The target is an EAL domain-containing protein from Planctomycetota, possibly a single domain of it: MDTKVVLDELMELLEKNGVKIRKDSLGGGGSGLCKLKEGYFFFWDIDSNSYENALNCARAVKEIVDIETIYLRPEVREFIENH

The starting binder is a nanobody (VHH): QLQLQESGPGLVKPSETLSLTCTVSGGSSSITSLLWGWIRQPPGKGLEWIGHILGRETTNYNPSLENRVTISVDTSKNQFSLKLSSVTAADTAVYYCARYLPGPGGGINVGYRGQGTLVTVSS

Co-folded model of the target and the binder:
Amino acid sequence: MDTKVVLDELMELLEKNGVKIRKDSLGGGGSGLCKLKEGYFFFWDIDSNSYENALNCARAVKEIVDIETIYLRPEVREFIENH
Amino acid sequence: QLQLQESGPGLVKPSETLSLTCTVSGGSSSITSLLWGWIRQPPGKGLEWIGHILGRETTNYNPSLENRVTISVDTSKNQFSLKLSSVTAADTAVYYCARYLPGPGGGINVGYRGQGTLVTVSS
Repeated sequence: MDTKVVLDELMELLEKNGVKIRKDSLGGGGSGLCKLKEGYFFFWDIDSNSYENALNCARAVKEIVDIETIYLRPEVREFIENH
Repeated sequence: QLQLQESGPGLVKPSETLSLTCTVSGGSSSITSLLWGWIRQPPGKGLEWIGHILGRETTNYNPSLENRVTISVDTSKNQFSLKLSSVTAADTAVYYCARYLPGPGGGINVGYRGQGTLVTVSS
């Protein structure tokens, strides 16, 4: 599994669904979804590894996107469903 | 290495505005790219969130305070601030500035906070 490719696809999915991506140095463990007044933001922590960011991004996708209604590559769908 | 330092008057008269500043140092990121805010702890009570800001204008305030509170950012000084208007004795508390991190379900948690500053509202 190429976690970096999975992360990129997950973030693209969030953006297509109106989530704003903020990439910054957050000290490790700082990635995740936030609901703010102007909408949803996903924070990508550049101090975290690709797996941690992908894990938190998959959790964000489950909050935002009805994955049952769209096509996802099997590897990406499995990543979301197993986390 | 991230340091947050509260500053401002420790005594405020009723009906006036409580004004605090948090100076941020030791971080590598722009102050506007992170989620900052304020929490307080009244004597003998638990922590109460006040509000937070992302960028210069993306704010969210505790509904119980929202008509009296303003949080703002000064990027030139690497500072953010709290103004709480029309204070009463109920606003006496230790005030902390904080950096927030994402939490479960789209929520947020306090990741880092300052040491706190006591503000007393004298009746």

The target site includes strand residues R22, D24, G32 to K35, F41 and F43, a glycine-rich loop from S25 to S31, a loop from L36 to E38, and helical E63. Numbering is sequential along each chain and follows no antibody scheme. All structures and changes in binding here come from computation, not measurement.

Q: Round 1 makes T58I in CDR2 of the starting design, which has no reliable pose to show what T58 touches. Is the mutation tolerated without loss of affinity?

A: Yes, and predicted affinity even improves, making this the current lead. I58 rests against target L36, E38 and F41. Trading a hydroxyl for more hydrocarbon probably suits this largely nonpolar patch.

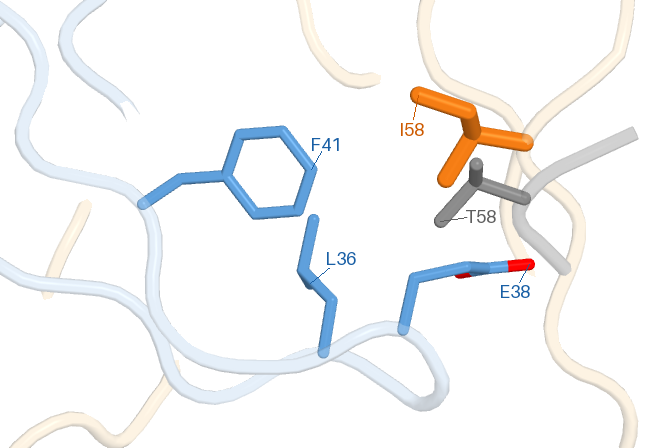
T58I beside target L36, E38 and F41, with the old side chain gray, the new one orange and target residues blue. The close-ups each come from a single predicted structure, whose polar contacts are dashed; some don't hold up in repeat predictions, and the text doesn't count them.

Q: Round 2 tries T32Y/G106F. T32 in CDR1 makes a backbone hydrogen bond to target R22, and G106 in CDR3 bonds backbone to backbone with target K35. Is binding gained or reduced?

A: Sharply reduced, by prediction, so the lead stays. No dependable pose emerges. Either aromatic ring might crowd a close backbone approach.

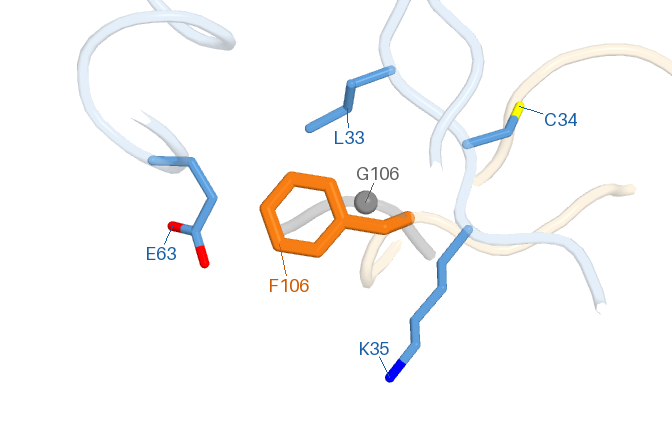
G106F near target L33, C34, K35 and E63.

Q: Round 3 tries T59R/I108Y. T59 in CDR2 grazes target K37, and I108 in CDR3 packs against target C34. Claim: variant and lead bind about equally. True or false?

A: False; the variant is predicted to bind far worse and is dropped. Its placement is uncertain. Arginine may repel the target lysine, or tyrosine may not fit where isoleucine did.

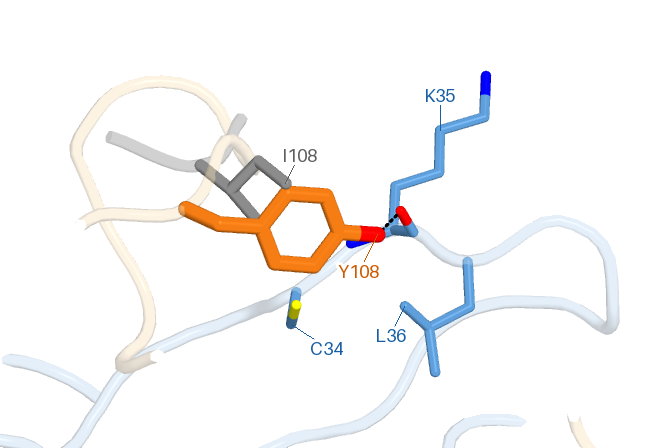
I108Y near target C34, K35 and L36.

Q: Round 4 makes L54F/N60D in CDR2. L54 contacts target R22, L36, F41 and F43, while N60 lies against target K37. Is the pair tolerated without loss of affinity?

A: Yes, and modelled affinity rises greatly, so both mutations carry forward. F54 touches the same four residues, plausibly filling the space better and pairing with the target's rings. D60 has no steady contact, binder T32 loses its bond to target R22, and binder H52 leaves target L36. This round cannot divide the credit between the two mutations.

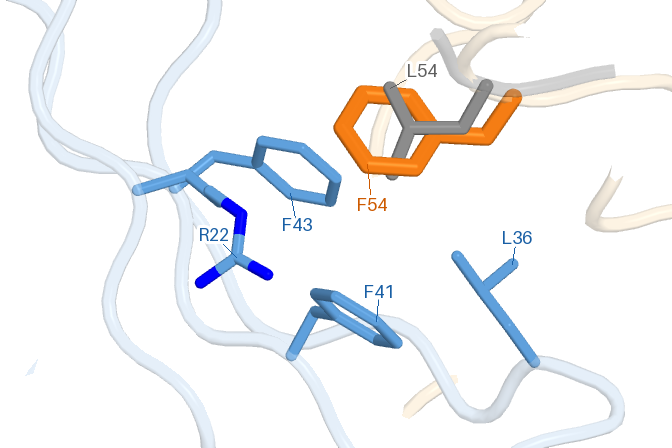
L54F among target R22, L36, F41 and F43.

Q: Round 5 tries I58T/G105E. I58 sits on target L36, E38 and F41, and G105 in CDR3 brushes target E63. Is binding gained or reduced?

A: Computed binding is much reduced, with no trustworthy pose, and the lead stands. The variant undoes round 1 and may also bring two negative charges together.

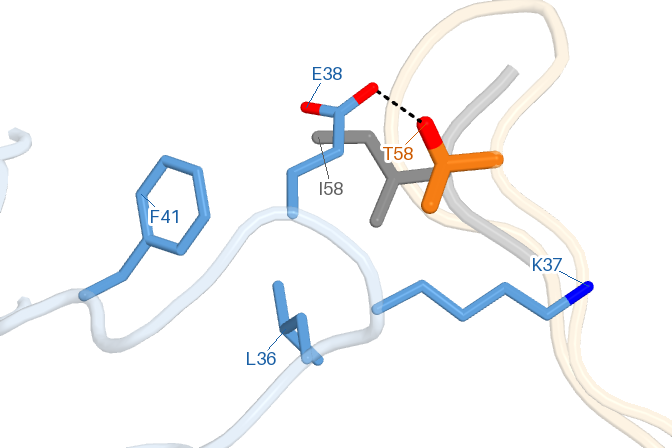
I58T beside target L36, K37, E38 and F41.

Q: Round 6 makes P102L/G106Y in CDR3. P102 nestles against target G30, S31, G32 and C34, and G106 bonds to the backbone of target K35. Claim: binding stays about the same. True or false?

A: False; far weaker binding is expected, and neither mutation is kept. The pose is unresolved. Compact proline and glycine may let the loop lie closer to the target than bulkier residues can.

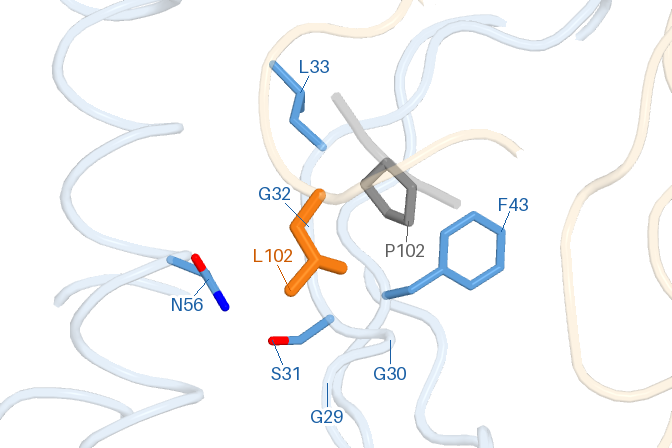
P102L near target G29 to L33 and F43.

Q: Round 7 tries F54L/P102G. F54 meets target R22, L36, F41 and F43, and P102 covers target G30 to G32 and C34. Does affinity survive intact?

A: No, predicted affinity falls steeply, and the lead holds. There are no reliable contacts to inspect, but leucine gives up aromatic surface and glycine probably loosens CDR3.

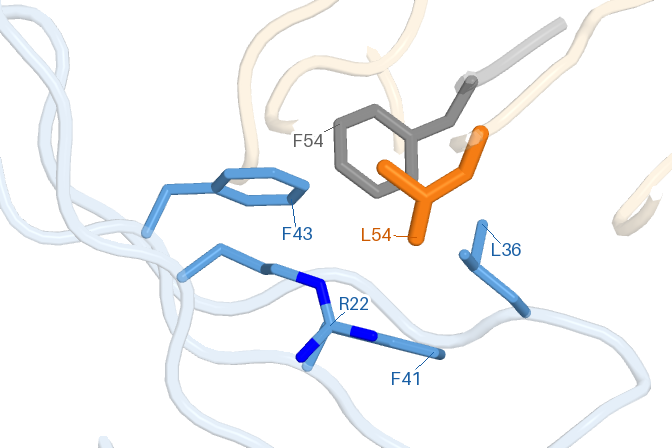
F54L among target R22, L36, F41 and F43.

Q: Round 8 tries L34F/P102G. L34 in CDR1 touches target L26, and P102 lies along target G30 to G32 and C34. Is binding gained or reduced?

A: Greatly reduced in the prediction, which finds no convincing pose, so the variant is discarded. A second loss with P102G casts suspicion on removing the proline, though the larger F34 could also interfere.

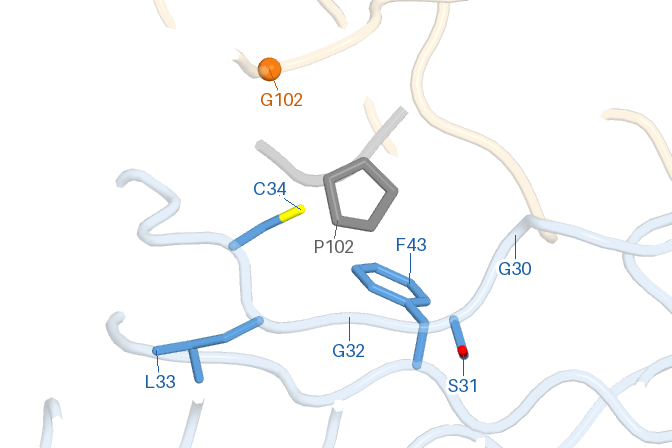
P102G, laid onto the lead's pose, near target G30 to C34 and F43.

Q: Round 9 tries T32S/I108P. T32 now has no steady partner, and I108 contacts target C34. Claim: this variant binds about as well as the lead. True or false?

A: False; modelled binding is far worse, and the lead remains. P108 only skims target C34, K35 and L36, and binder F54 loses target F41. Binder D60 gains contact with target K37, and binder G106 a backbone hydrogen bond to target E63, but these apparently cannot replace the lost packing.

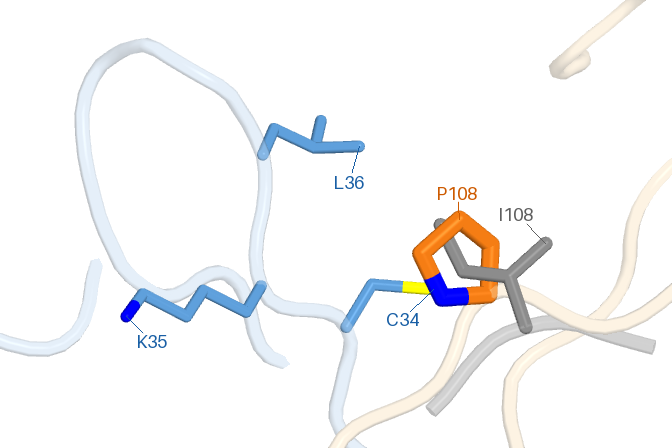
I108P beside target C34, K35 and L36.

Q: Round 10 makes I108P alone, replacing the side chain that rests on target C34. Is it tolerated without loss of affinity?

A: No, predicted affinity drops, so I108 stays. Proline again just brushes target C34 to L36, while binder D60 gains target K37. Poorer packing or a constrained backbone probably explains the loss. The larger fall in round 9 suggests T32S added harm there, although that residue makes no steady contact.

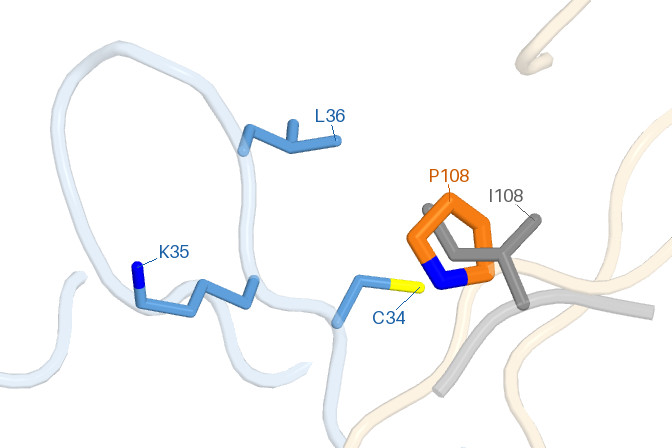
I108P as a single mutation beside target C34, K35 and L36.

Q: Round 11 tries P102E/I108Q. Both original residues touch target C34, and P102 also meets target G30 to G32. Is binding gained or reduced?

A: Computed binding is heavily reduced, and the pair is set aside. No clear pose results. Polar side chains probably pay too much to shed water where two nonpolar ones sat.

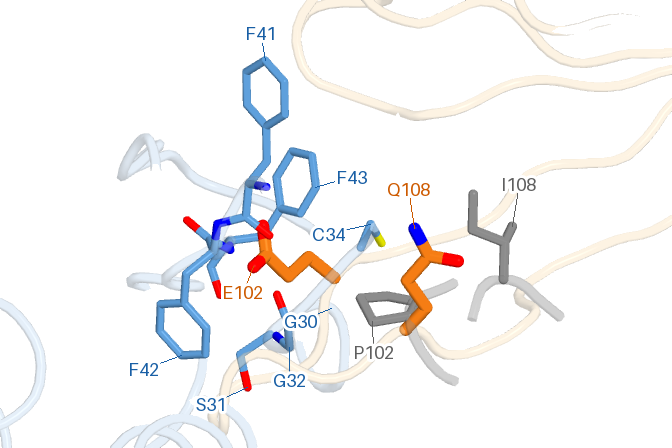
P102E/I108Q, laid onto the lead's pose, near target G30 to G32, C34 and F41 to F43.

Q: Round 12 tries F54I/I108V. F54 lies against target R22, L36, F41 and F43, and I108 against target C34. Claim: variant and lead bind about equally. True or false?

A: False; the variant is expected to bind much worse, cannot be placed reliably and is dropped. Both replacements are hydrophobic but smaller, suggesting that size and shape matter at one or both positions.

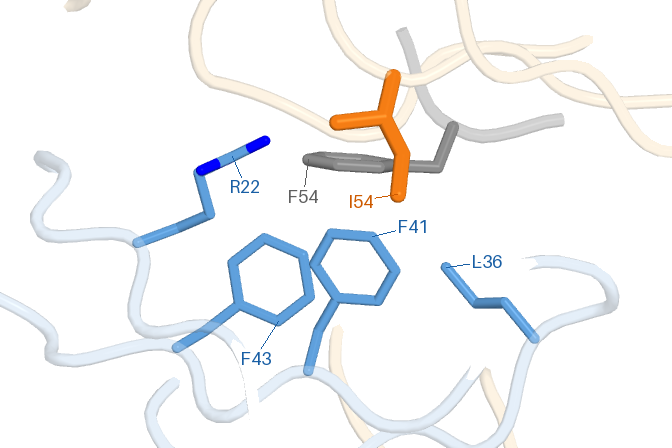
F54I among target R22, L36, F41 and F43.

Q: Round 13 tries L35I/T59S. L35 in CDR1 contacts target L36, and T59 grazes target K37. Is the pair tolerated without loss of affinity?

A: Yes, and predicted affinity improves, so both join the current lead. I35 keeps target L36 and adds target F43, while S59 still only grazes target K37. Isoleucine's branching may fit the hydrophobic patch better, though neither mutation is tested alone.

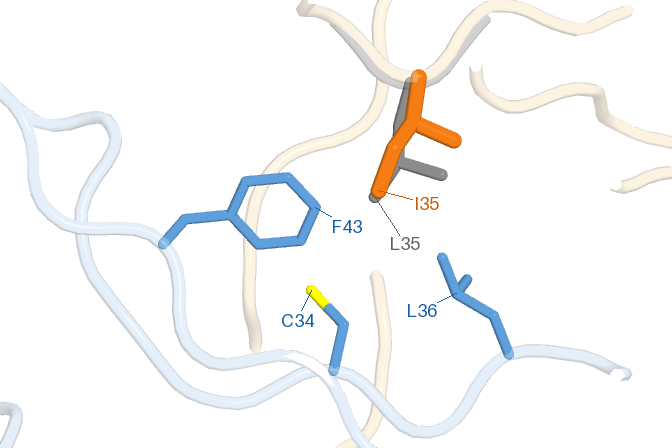
L35I beside target C34, L36 and F43.

Q: Round 14 makes I35F, replacing the side chain that touches target L36 and F43. Is binding gained or reduced?

A: Modelled binding is severely reduced, and I35 stays. With no credible pose the cause is uncertain, but a space that accepts leucine and isoleucine may be too tight for a ring.

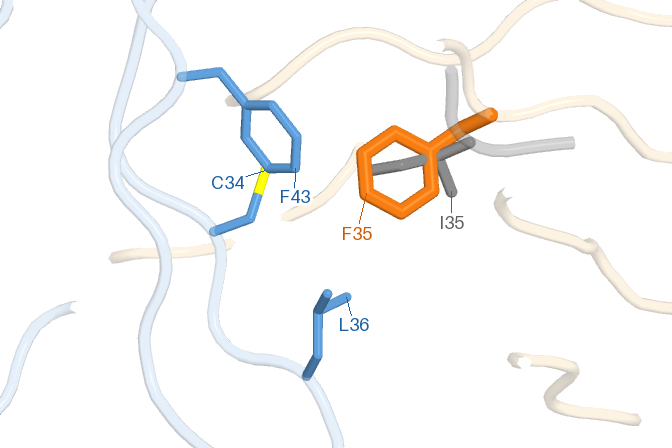
I35F beside target C34, L36 and F43.

Q: Round 15 makes G106R, where glycine bonds backbone to backbone with target K35. Claim: binding stays about the same. True or false?

A: False; predicted binding is worse, so glycine is retained. R106 keeps that bond, packs against and hydrogen-bonds to target Y40, and forms a salt bridge with target E63 plus a hydrogen bond to its backbone. These contacts do not explain the loss. Desolvating arginine or giving up glycine's backbone freedom may cost more than they return.

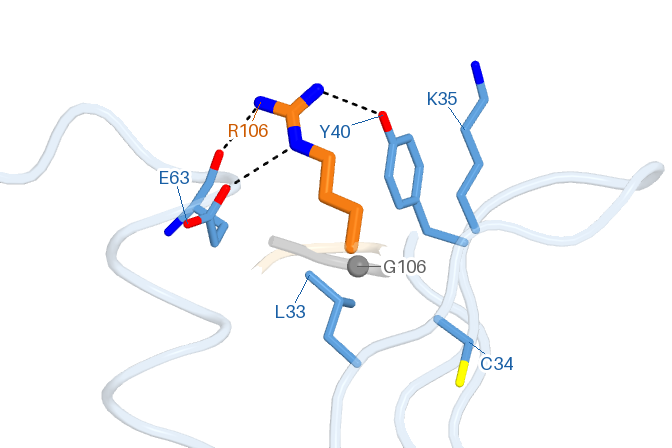
G106R near target K35, Y40 and E63.

Q: Round 16 tries I35F/S59D. I35 sits against target L36 and F43, and S59 lightly touches target K37. Is affinity preserved?

A: No, computed affinity falls a long way, no firm pose emerges, and the lead is unchanged. I35F alone already causes a large loss, so the effect of aspartate near the target lysine remains unknown.

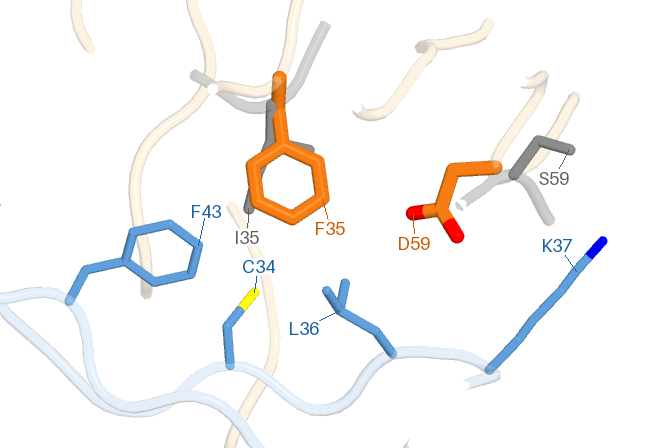
I35F/S59D near target C34, L36, K37 and F43.

The best design overall comes from round 13. It carries L35I/L54F/T58I/T59S/N60D, has a confidently modelled interface and is predicted to bind far better than the start.

Its sequence is: QLQLQESGPGLVKPSETLSLTCTVSGGSSSITSLIWGWIRQPPGKGLEWIGHIFGREISDYNPSLENRVTISVDTSKNQFSLKLSSVTAADTAVYYCARYLPGPGGGINVGYRGQGTLVTVSS

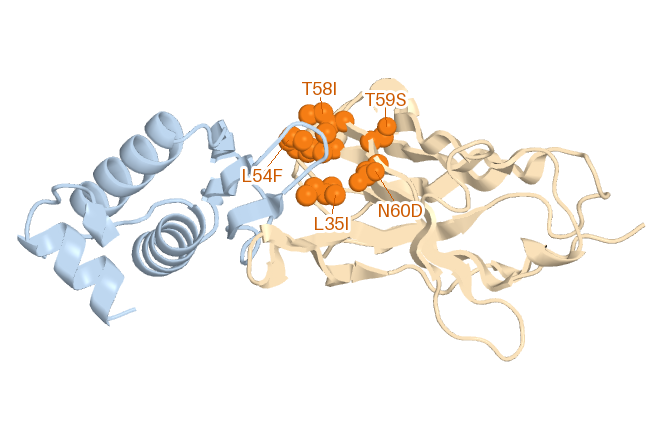
The final complex, with the target pale blue, the binder pale orange and side chains that differ from the start as orange spheres.

Against this target, the predictions favor closely fitted hydrophobic side chains around target L36, F41 and F43: an aromatic ring at binder position 54 and isoleucines at 35 and 58. In CDR3 they favor P102 against the target's glycine-rich stretch, I108 on target C34, and glycine at 106 pairing with the backbone of target K35. Binder L34 packs against target L26. Binder S29, S33 and R99, never varied here, add hydrogen bonds to the target's S25 backbone, D24 and L26 backbone, respectively.

The clearest things to avoid in the binder, each tested alone, are phenylalanine at 35, proline at 108 and arginine at 106. Replacing P102, shrinking F54 or putting a ring at 106 also looks unfavorable, though only from paired mutations. Overall, the predictions favor a snug fit over added bulk or extra polar contacts.